The target was the IrrE N-terminal-like domain-containing protein from Chloroflexota, and the binder was a minibinder of 68 residues.

Target sequence: MVNPRLKSEKILADLQYNFQDFTIDHFIKWIGELKSRRILSYPLNMSAGLFGAWLTDDEEPNEYIFYRADVPPMHQIHIQLHELAHFLLGHPTLHITRELLAAALRGEGELPFNELARLRSTLKPEDSRSIREVESEILASVIQEQIIRHSQLDQLTRGISSDKNIANYLKDLGMI

Starting binder sequence, the first parent sequence: MTVEELVEEAKKIIEKYKGVENFYELGWEAGKELAKLTKKSGFSYKDVFIVFFFERKKFRAEEEAKNQ

A model of the two together, with the target as the first chain:
Amino acid sequence: MVNPRLKSEKILADLQYNFQDFTIDHFIKWIGELKSRRILSYPLNMSAGLFGAWLTDDEEPNEYIFYRADVPPMHQIHIQLHELAHFLLGHPTLHITRELLAAALRGEGELPFNELARLRSTLKPEDSRSIREVESEILASVIQEQIIRHSQLDQLTRGISSDKNIANYLKDLGMI
Amino acid sequence: MTVEELVEEAKKIIEKYKGVENFYELGWEAGKELAKLTKKSGFSYKDVFIVFFFERKKFRAEEEAKNQ
Repeated sequence: MVNPRLKSEKILADLQYNFQDFTIDHFIKWIGELKSRRILSYPLNMSAGLFGAWLTDDEEPNEYIFYRADVPPMHQIHIQLHELAHFLLGHPTLHITRELLAAALRGEGELPFNELARLRSTLKPEDSRSIREVESEILASVIQEQIIRHSQLDQLTRGISSDKNIANYLKDLGMI
Repeated sequence: MTVEELVEEAKKIIEKYKGVENFYELGWEAGKELAKLTKKSGFSYKDVFIVFFFERKKFRAEEEAKNQ
């Protein structure tokens, strides 16, 4: 029996990240230092049906995360967690040049979303594309749960209890 | 609005977007409805997001159990 949640929980535990006062920028920096990579995250305008990508630099030890800019902030965090999950899980990705990166950041180029999708689907012939997306979503969700849990515990510790009804809701779920 | 009422409203949105498999994609699909719920409910967007996230997790677990 395969338990992908246990795998995700082990990956997260191995990061040894302290979720107190979480920001996505601090989390990205922590992972980058742990993995000896410079990880950079960029909001972009994206076509319908596209949400994010993780791509790697073709010359430098840089990883680039792109996320759709026109969604609410907490969803932007989740998209970034999803792409970080691909990286942490060692899924295949494409290399990009700095020229393409610069063009994409100016809004003048297209990221290779179609080629990326084909790459991830062709390395595991059967339902590997959906398996990798399921793995990434499980890891991203495990991390998101910790973000929520620690944010609520921090509020309770400081006596900021205007959200008592939400804290009770989370208690009933066993999250705090 | 009460948390119980917020939960019921979140469930309606979750049912409407049940065809969206990944939470990753929901910000574009359901984001306007979550913003409307935030204004209607008097809860912060953060609190609406928390309820939505965990209610969806529950919904998905229940759907998975039906298929087994």

All structures, contacts and effects on binding given here were computed with a structure prediction model, not measured, and may not match real behavior.

## Mutant 1: Phe49Ile and Phe53Leu

Both substitutions lay on helix 3 of the binder. Phe49 had packed against Met74, His75 and Gln144 of the target, and Phe53 against target residues Ser141, Gln144, Glu145 and Ile148. The double mutant was predicted to weaken binding greatly, so the parent sequence was kept. No reliable placement was obtained for either new side chain. Ile and Leu are hydrophobic but smaller than Phe and lack its ring, so lost aromatic surface may have been the cause; the two effects cannot be separated.

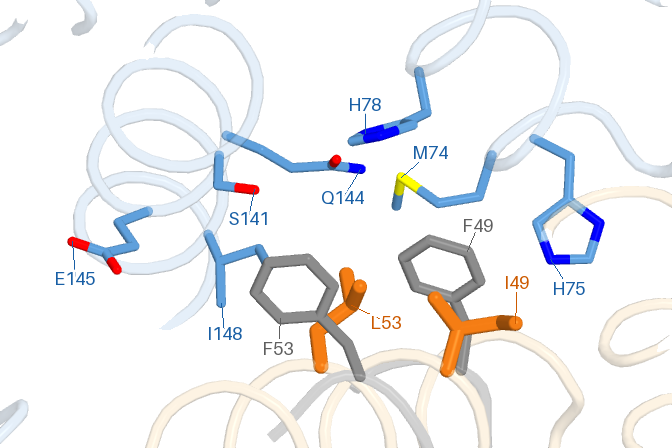
Binder substitutions Phe49Ile and Phe53Leu, with the old side chains in gray, the new ones in orange and target residues including Met74, His75, Gln144, Glu145 and Ile148 in blue. Throughout, dashed lines are the polar contacts of just the one model drawn; only those that persist from model to model count as bonds in the text.

## Mutant 2: Gly27Asn and Phe53Gln

Gly27, on helix 2 of the binder, had made a backbone hydrogen bond to target His75. Phe53 had filled the same site as before, among Ser141, Gln144, Glu145 and Ile148 of the target. This mutant, too, was expected to be a far weaker binder than the parent sequence, which stayed in place. The model did not settle on a dependable pose. Gln is polar and has no aromatic ring, which probably suited the contact with Ile148 poorly, although Gly27Asn may have contributed.

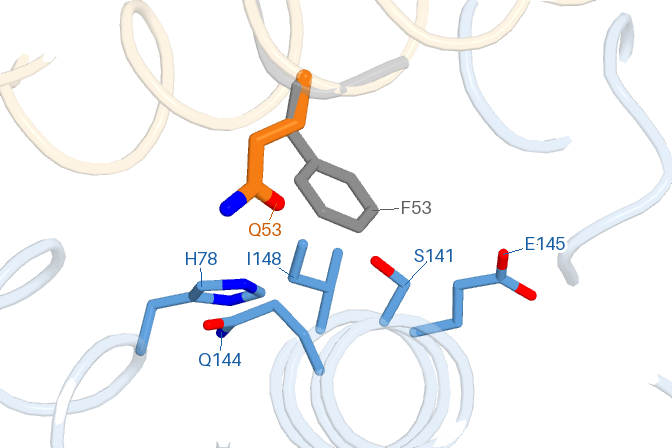
Binder substitution Phe53Gln laid onto the pose of the earlier design, near target residues Ser141, Gln144, Glu145 and Ile148.

## Mutant 3: Gly27Leu, Tyr45Glu and Ala65Lys

In the parent sequence, Gly27 gave target His75 a backbone hydrogen bond. Tyr45, on helix 3, packed against Pro72 and hydrogen-bonded to His75, both on the target, while Ala65, near the end of helix 3, had no steady target contact. The triple mutant was predicted to strengthen binding greatly and became the new parent sequence.

Leu27 now packed against His75, Glu45 kept only the Pro72 contact, and Lys65 remained without a steady partner. Elsewhere, the backbones of binder residues Met1 and Ser41 gained hydrogen bonds to target Lys164, and Phe43 packed on that same residue. Leu27 offered a hydrophobic side chain where Gly had none, a plausible source of gain, but no single substitution was isolated.

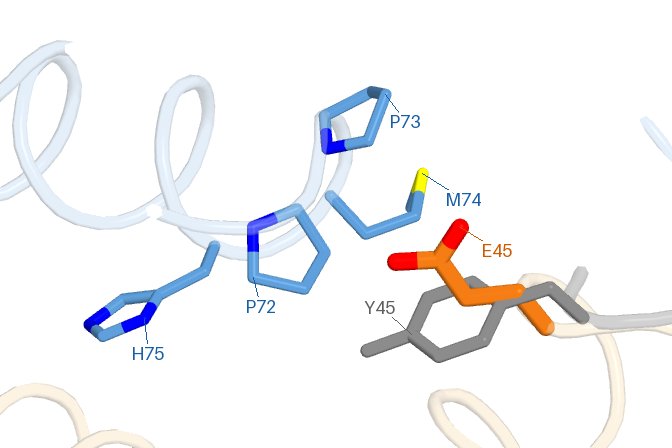
Binder substitution Tyr45Glu beside target residues Pro72, Pro73, Met74 and His75.

## Mutant 4: Glu45Leu and Phe53Asn

Glu45 of the new parent sequence rested against target Pro72. Phe53 still packed on Ser141, Gln144, Glu145 and Ile148 of the target. Binding was predicted to be weakened greatly, and the parent sequence was retained. Neither new residue could be placed with confidence. Asn is small and polar, so it could not have replaced the hydrophobic surface of Phe53; whether Glu45Leu also did harm is unresolved.

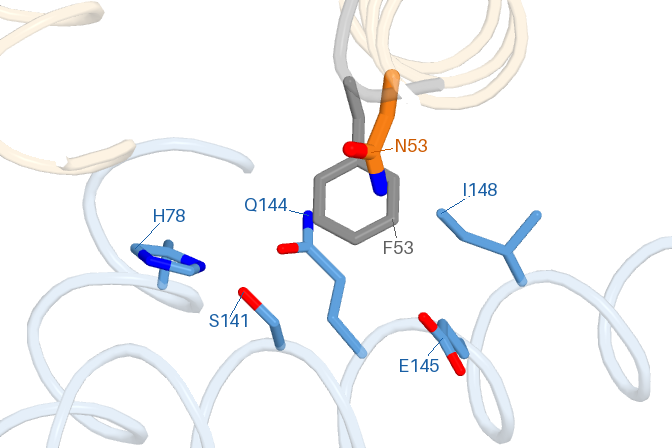
Binder substitution Phe53Asn near target residues Ser141, Gln144, Glu145 and Ile148.

## Mutant 5: Phe23Ser, Phe54Leu and Glu55Phe

Phe23, on helix 2, had packed against target His78 and made a backbone hydrogen bond to target Glu137. On helix 3, Phe54 had covered Glu145, Ile148, Tyr169, Leu170, Leu173 and Met175 of the target, and its neighbor Glu55 had both packed on and hydrogen-bonded to target Tyr169. The mutant was expected to be a far weaker binder, and the parent sequence did not change. Again there was no trustworthy pose. Together the substitutions removed two aromatic rings and the charged partner of Tyr169, any of which could have mattered.

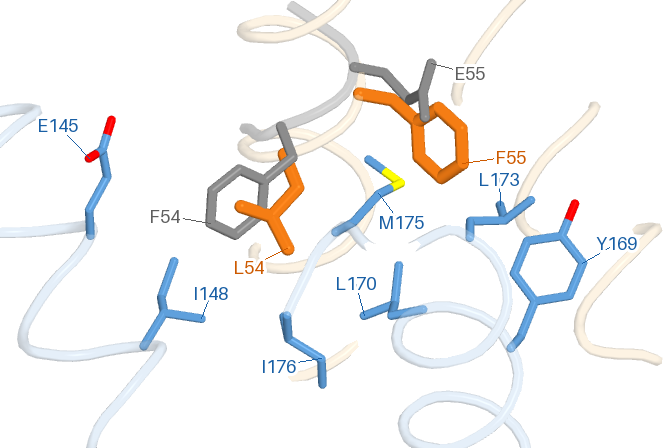
Binder substitutions Phe54Leu and Glu55Phe near target residues Glu145, Ile148, Tyr169, Leu170, Leu173 and Met175.

## Mutant 6: Glu15Lys, Glu45Tyr and Phe54Leu

Glu15, on helix 1, had no steady contact with the target. Glu45 touched target Pro72, and Phe54 made the broad hydrophobic contact just described. Predicted binding was essentially unchanged, and the substitutions were not carried forward.

Tyr45 packed on both Pro72 and Met74 of the target. Leu54 kept only Leu173 and Met175, while Lys15 still had no steady contact. The wider reach of Tyr45 may have offset the smaller surface of Leu54, but the contacts alone cannot establish such a balance.

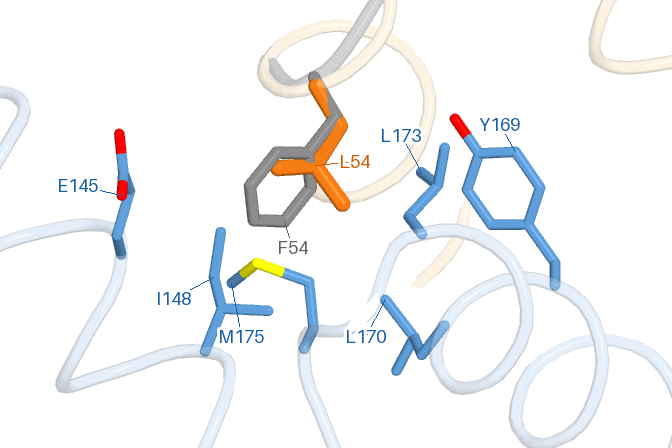
Binder substitution Phe54Leu beside target residues Glu145, Ile148, Tyr169, Leu170, Leu173 and Met175.

## Mutant 7: Asp47Tyr and Ile50Phe

Both positions faced the target from helix 3. Asp47 had packed on target Ile166, and Ile50 on target residues Ile148, Ile166 and Leu170. This mutant was predicted to weaken binding, so the parent sequence stood.

Tyr47 gained a hydrogen bond to Gln155 and packed on Asp163 and Ile166 of the target. Phe50, however, touched Ile148 and Ser151 but no longer Ile166 or Leu170, and the contacts of Met1, Ser41 and Phe43 with target Lys164 disappeared. The larger ring at position 50 may have fitted less well than Ile.

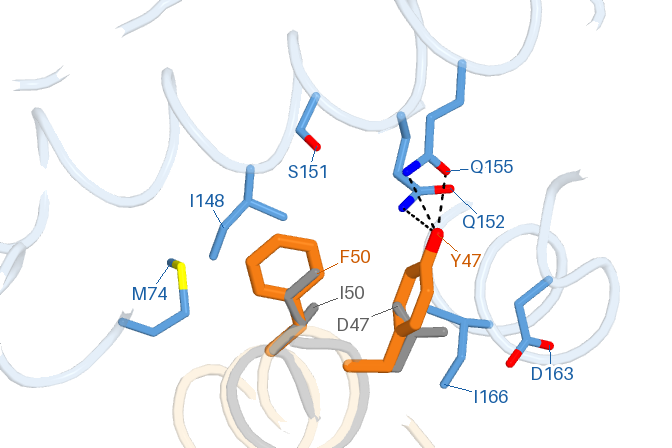
Binder substitutions Asp47Tyr and Ile50Phe near target residues Ile148, Ser151, Gln155, Asp163 and Ile166.

## Mutant 8: Asn22Phe and Glu45Tyr

Asn22, in the loop before helix 2, had packed on target Glu137, and Glu45 on target Pro72. The pair was predicted to strengthen binding, and both substitutions were carried into a new parent sequence.

Phe22 reached Glu133, Val134 and Glu137 of the target, while Tyr45 still packed on Pro72. Val3 also gained a contact with target Ile166, and Phe43 one with target Asn165. The added hydrophobic surface of Phe22 against Val134 was a likely contributor, though the two substitutions were not tested apart.

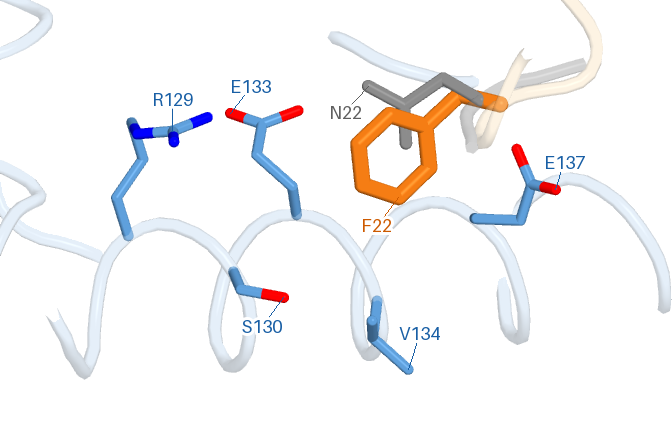
Binder substitution Asn22Phe near target residues Arg129, Ser130, Glu133, Val134 and Glu137.

## Mutant 9: Phe22Trp, Leu27Gln and Ser41Lys

Phe22 now packed on target residues Glu133, Val134 and Glu137, Leu27 on target His75, and Ser41, at the end of helix 2, made its backbone hydrogen bond to target Lys164. The mutant was expected to bind far more weakly, leaving the parent sequence as it was. Trp22 and Gln27 retained the contacts of the residues they replaced, but Lys41 lost the hydrogen bond. Placing a positive side chain near Lys164 may have been unfavorable; the contacts do not otherwise explain so large a drop.

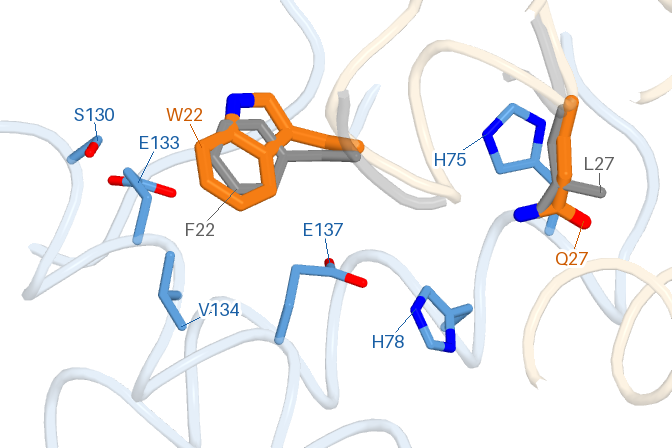
Binder substitutions Phe22Trp and Leu27Gln near target residues His75, His78, Glu133, Val134 and Glu137.

## Mutant 10: Leu27Met, Ile50Phe and Val51Ile

Leu27 had packed on target His75, Ile50 on target Ile148 and Ile166, and Val51, also on helix 3, on target Ile166 and Tyr169. Binding was predicted to be greatly weakened, and nothing was carried forward.

Met27 and Ile51 preserved their predecessors' contacts. Phe50 moved to Ile148, Gln152 and Leu170, giving up Ile166. Although binder Glu25 gained a salt bridge with target Arg129, Met1 and Phe43 lost contact with Lys164. The bulk of Phe50 was again a possible cause, but not an isolated one.

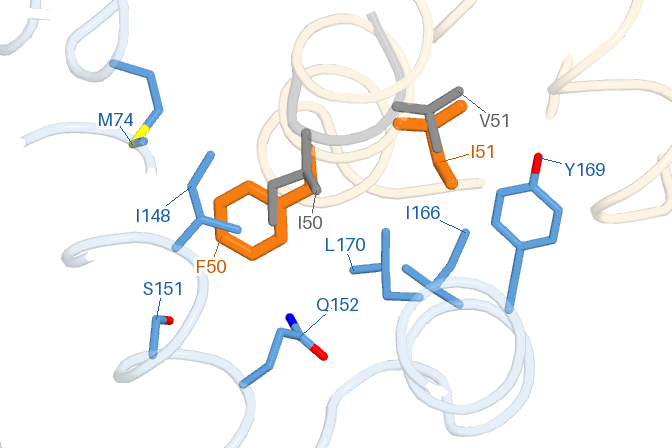
Binder substitutions Ile50Phe and Val51Ile near target residues Ile148, Gln152, Ile166, Tyr169 and Leu170.

## Mutant 11: Glu21Arg, Leu27Ile and Ile50Gln

Glu21, in the loop before helix 2, had made only marginal contact with target Val134 and Glu137. Leu27 packed on target His75, and Ile50 on target Ile148 and Ile166. The result was a weaker predicted binder, and the parent sequence was kept.

Arg21 formed a hydrogen bond to target Ser130, and Ile27 still packed on His75. Gln50 hydrogen-bonded to target Gln152 and touched Ile148, but lost Ile166. A polar side chain was probably a poor exchange for Ile beside these hydrophobic residues.

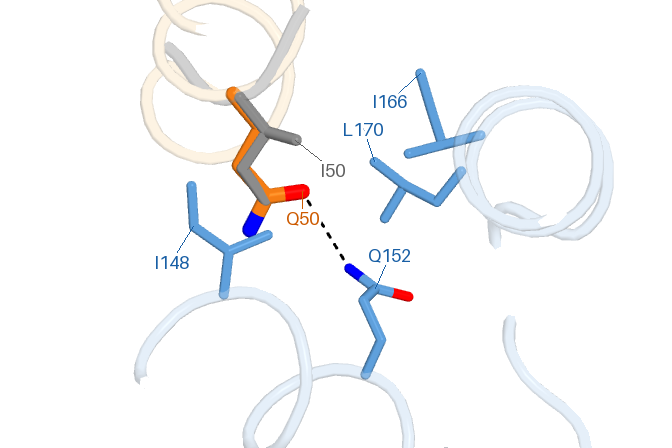
Binder substitution Ile50Gln near target residues Ile148, Gln152, Ile166 and Leu170.

## Mutant 12: Val3Tyr and Phe53Val

Val3, near the start of helix 1, had packed on target Ile166 and Tyr169. Phe53 had its usual contacts with Ser141, Gln144, Glu145 and Ile148 of the target. A far weaker binder was expected, and the parent sequence remained. Tyr3 packed on Asn165 and Tyr169, whereas Val53 reached only Ile148. The small Val side chain probably left much of the Phe53 site uncovered, though Val3Tyr could have added to the loss.

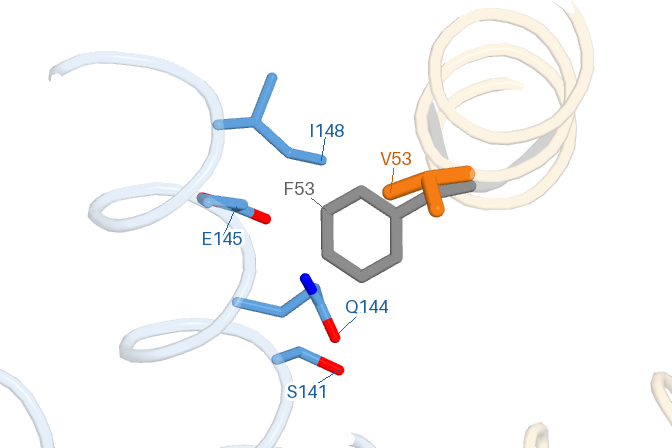
Binder substitution Phe53Val near target residues Ser141, Gln144, Glu145 and Ile148.

## Mutant 13: Val3Leu, Phe54Lys and Glu55Leu

Val3 had touched target Ile166 and Tyr169. Phe54 had packed across target residues Glu145, Ile148, Tyr169, Leu170, Leu173 and Met175, while Glu55 packed on and hydrogen-bonded to Tyr169. The mutant was predicted to weaken binding greatly and was set aside.

The whole binder shifted on the target. Leu3 made only slight contact with Thr157 and Leu170, Lys54 formed a salt bridge with Asp154, and Leu55 packed on Gly174 and Met175. Charged Lys54 was likely unsuited to the hydrophobic patch that Phe54 had covered.

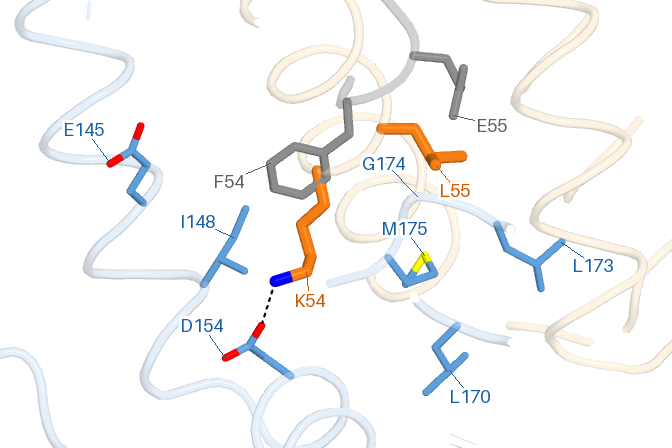
Binder substitutions Phe54Lys and Glu55Leu near target residues Glu145, Ile148, Asp154, Leu173, Gly174 and Met175.

## Mutant 14: Phe22Val, Phe43Asn and Phe53Tyr

Three binder Phe residues were replaced. Phe22 had packed on target Glu133, Val134 and Glu137; Phe43, in the loop before helix 3, on target Lys164, Asn165 and Ile166; and Phe53 on target Ser141, Gln144, Glu145 and Ile148. Binding was expected to be far weaker, and the parent sequence was unchanged.

Val22 and Asn43 were left with faint contacts. Tyr53 hydrogen-bonded to Glu145 and to the backbone of Ser141, but no longer packed on Gln144 or Ile148. Lost hydrophobic surface at all three positions was the likeliest common factor.

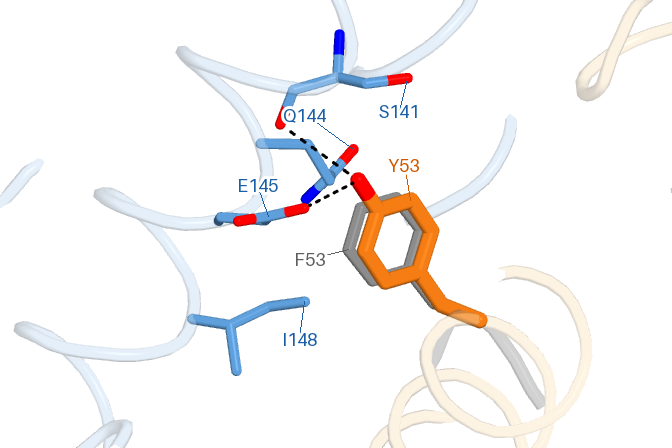
Binder substitution Phe53Tyr near target residues Ser141, Gln144, Glu145 and Ile148.

## Mutant 15: Tyr24Ala and Val51Ile

Tyr24, on helix 2, had packed on target Phe51 and His82 and made a backbone hydrogen bond to target His75. Val51 had packed on target Ile166 and Tyr169. The mutant was predicted to be a far weaker binder, so the parent sequence was not replaced. Ala24 kept only a backbone hydrogen bond, now to Glu137, while Ile51 held the contacts of Val51. Loss of the aromatic side chain at position 24 was the more visible change and may explain the result.

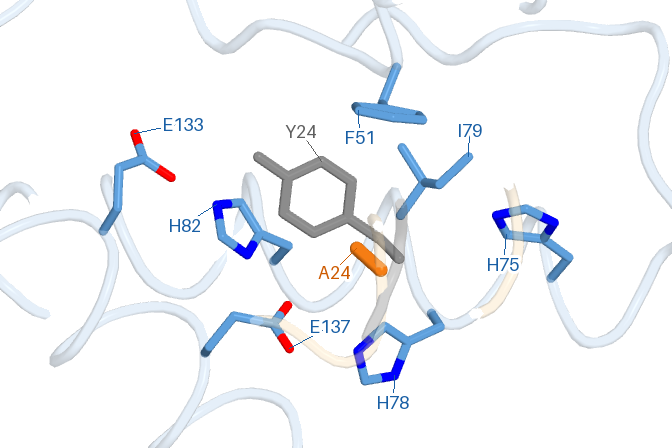
Binder substitution Tyr24Ala near target residues Phe51, His75, Ile79, His82 and Glu137.

## Final sequence and what the target favors

The mutant carrying Asn22Phe and Glu45Tyr remained the best design. It differed from the starting sequence by Asn22Phe, Gly27Leu and Ala65Lys, with Tyr45 restored, and was predicted to bind far more strongly.

Final binder sequence: MTVEELVEEAKKIIEKYKGVEFFYELLWEAGKELAKLTKKSGFSYKDVFIVFFFERKKFRAEEEKKNQ

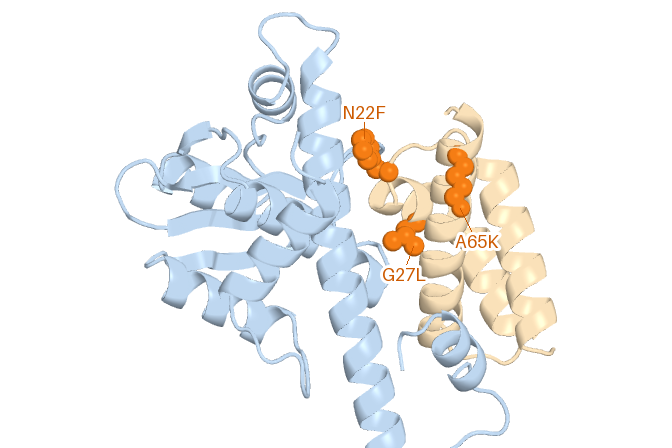
The whole final complex, with the target in pale blue, the binder in pale orange and the side chains that differ from the starting sequence as orange spheres.

The predictions favored a binder whose helix 3 presented hydrophobic side chains to the target. Position 53 appeared to need Phe: Leu, Gln, Asn, Val and Tyr all occurred in far weaker mutants, though always with other substitutions. Position 54 favored a large hydrophobic residue; Leu was tolerated in one combination, whereas Lys appeared only in a far weaker one. At position 50, Ile was preferable to bulkier Phe or polar Gln.

On helix 2 and its preceding loop, Phe22, Tyr24 and Leu27 formed a useful hydrophobic and aromatic set. Leu27 was the favored choice, but Ile, Met and Gln kept its contact with His75 in weaker mutants, so contact alone did not predict success. Position 45 accepted Tyr or Glu in strong designs. Phe43 and the backbones of Met1 and Ser41 met Lys164, and those contacts were often lost in weaker mutants, which shows association rather than cause.

The choices to avoid were therefore small or polar replacements for the central Phe residues, and added positive charge near Lys164, the latter with less certainty.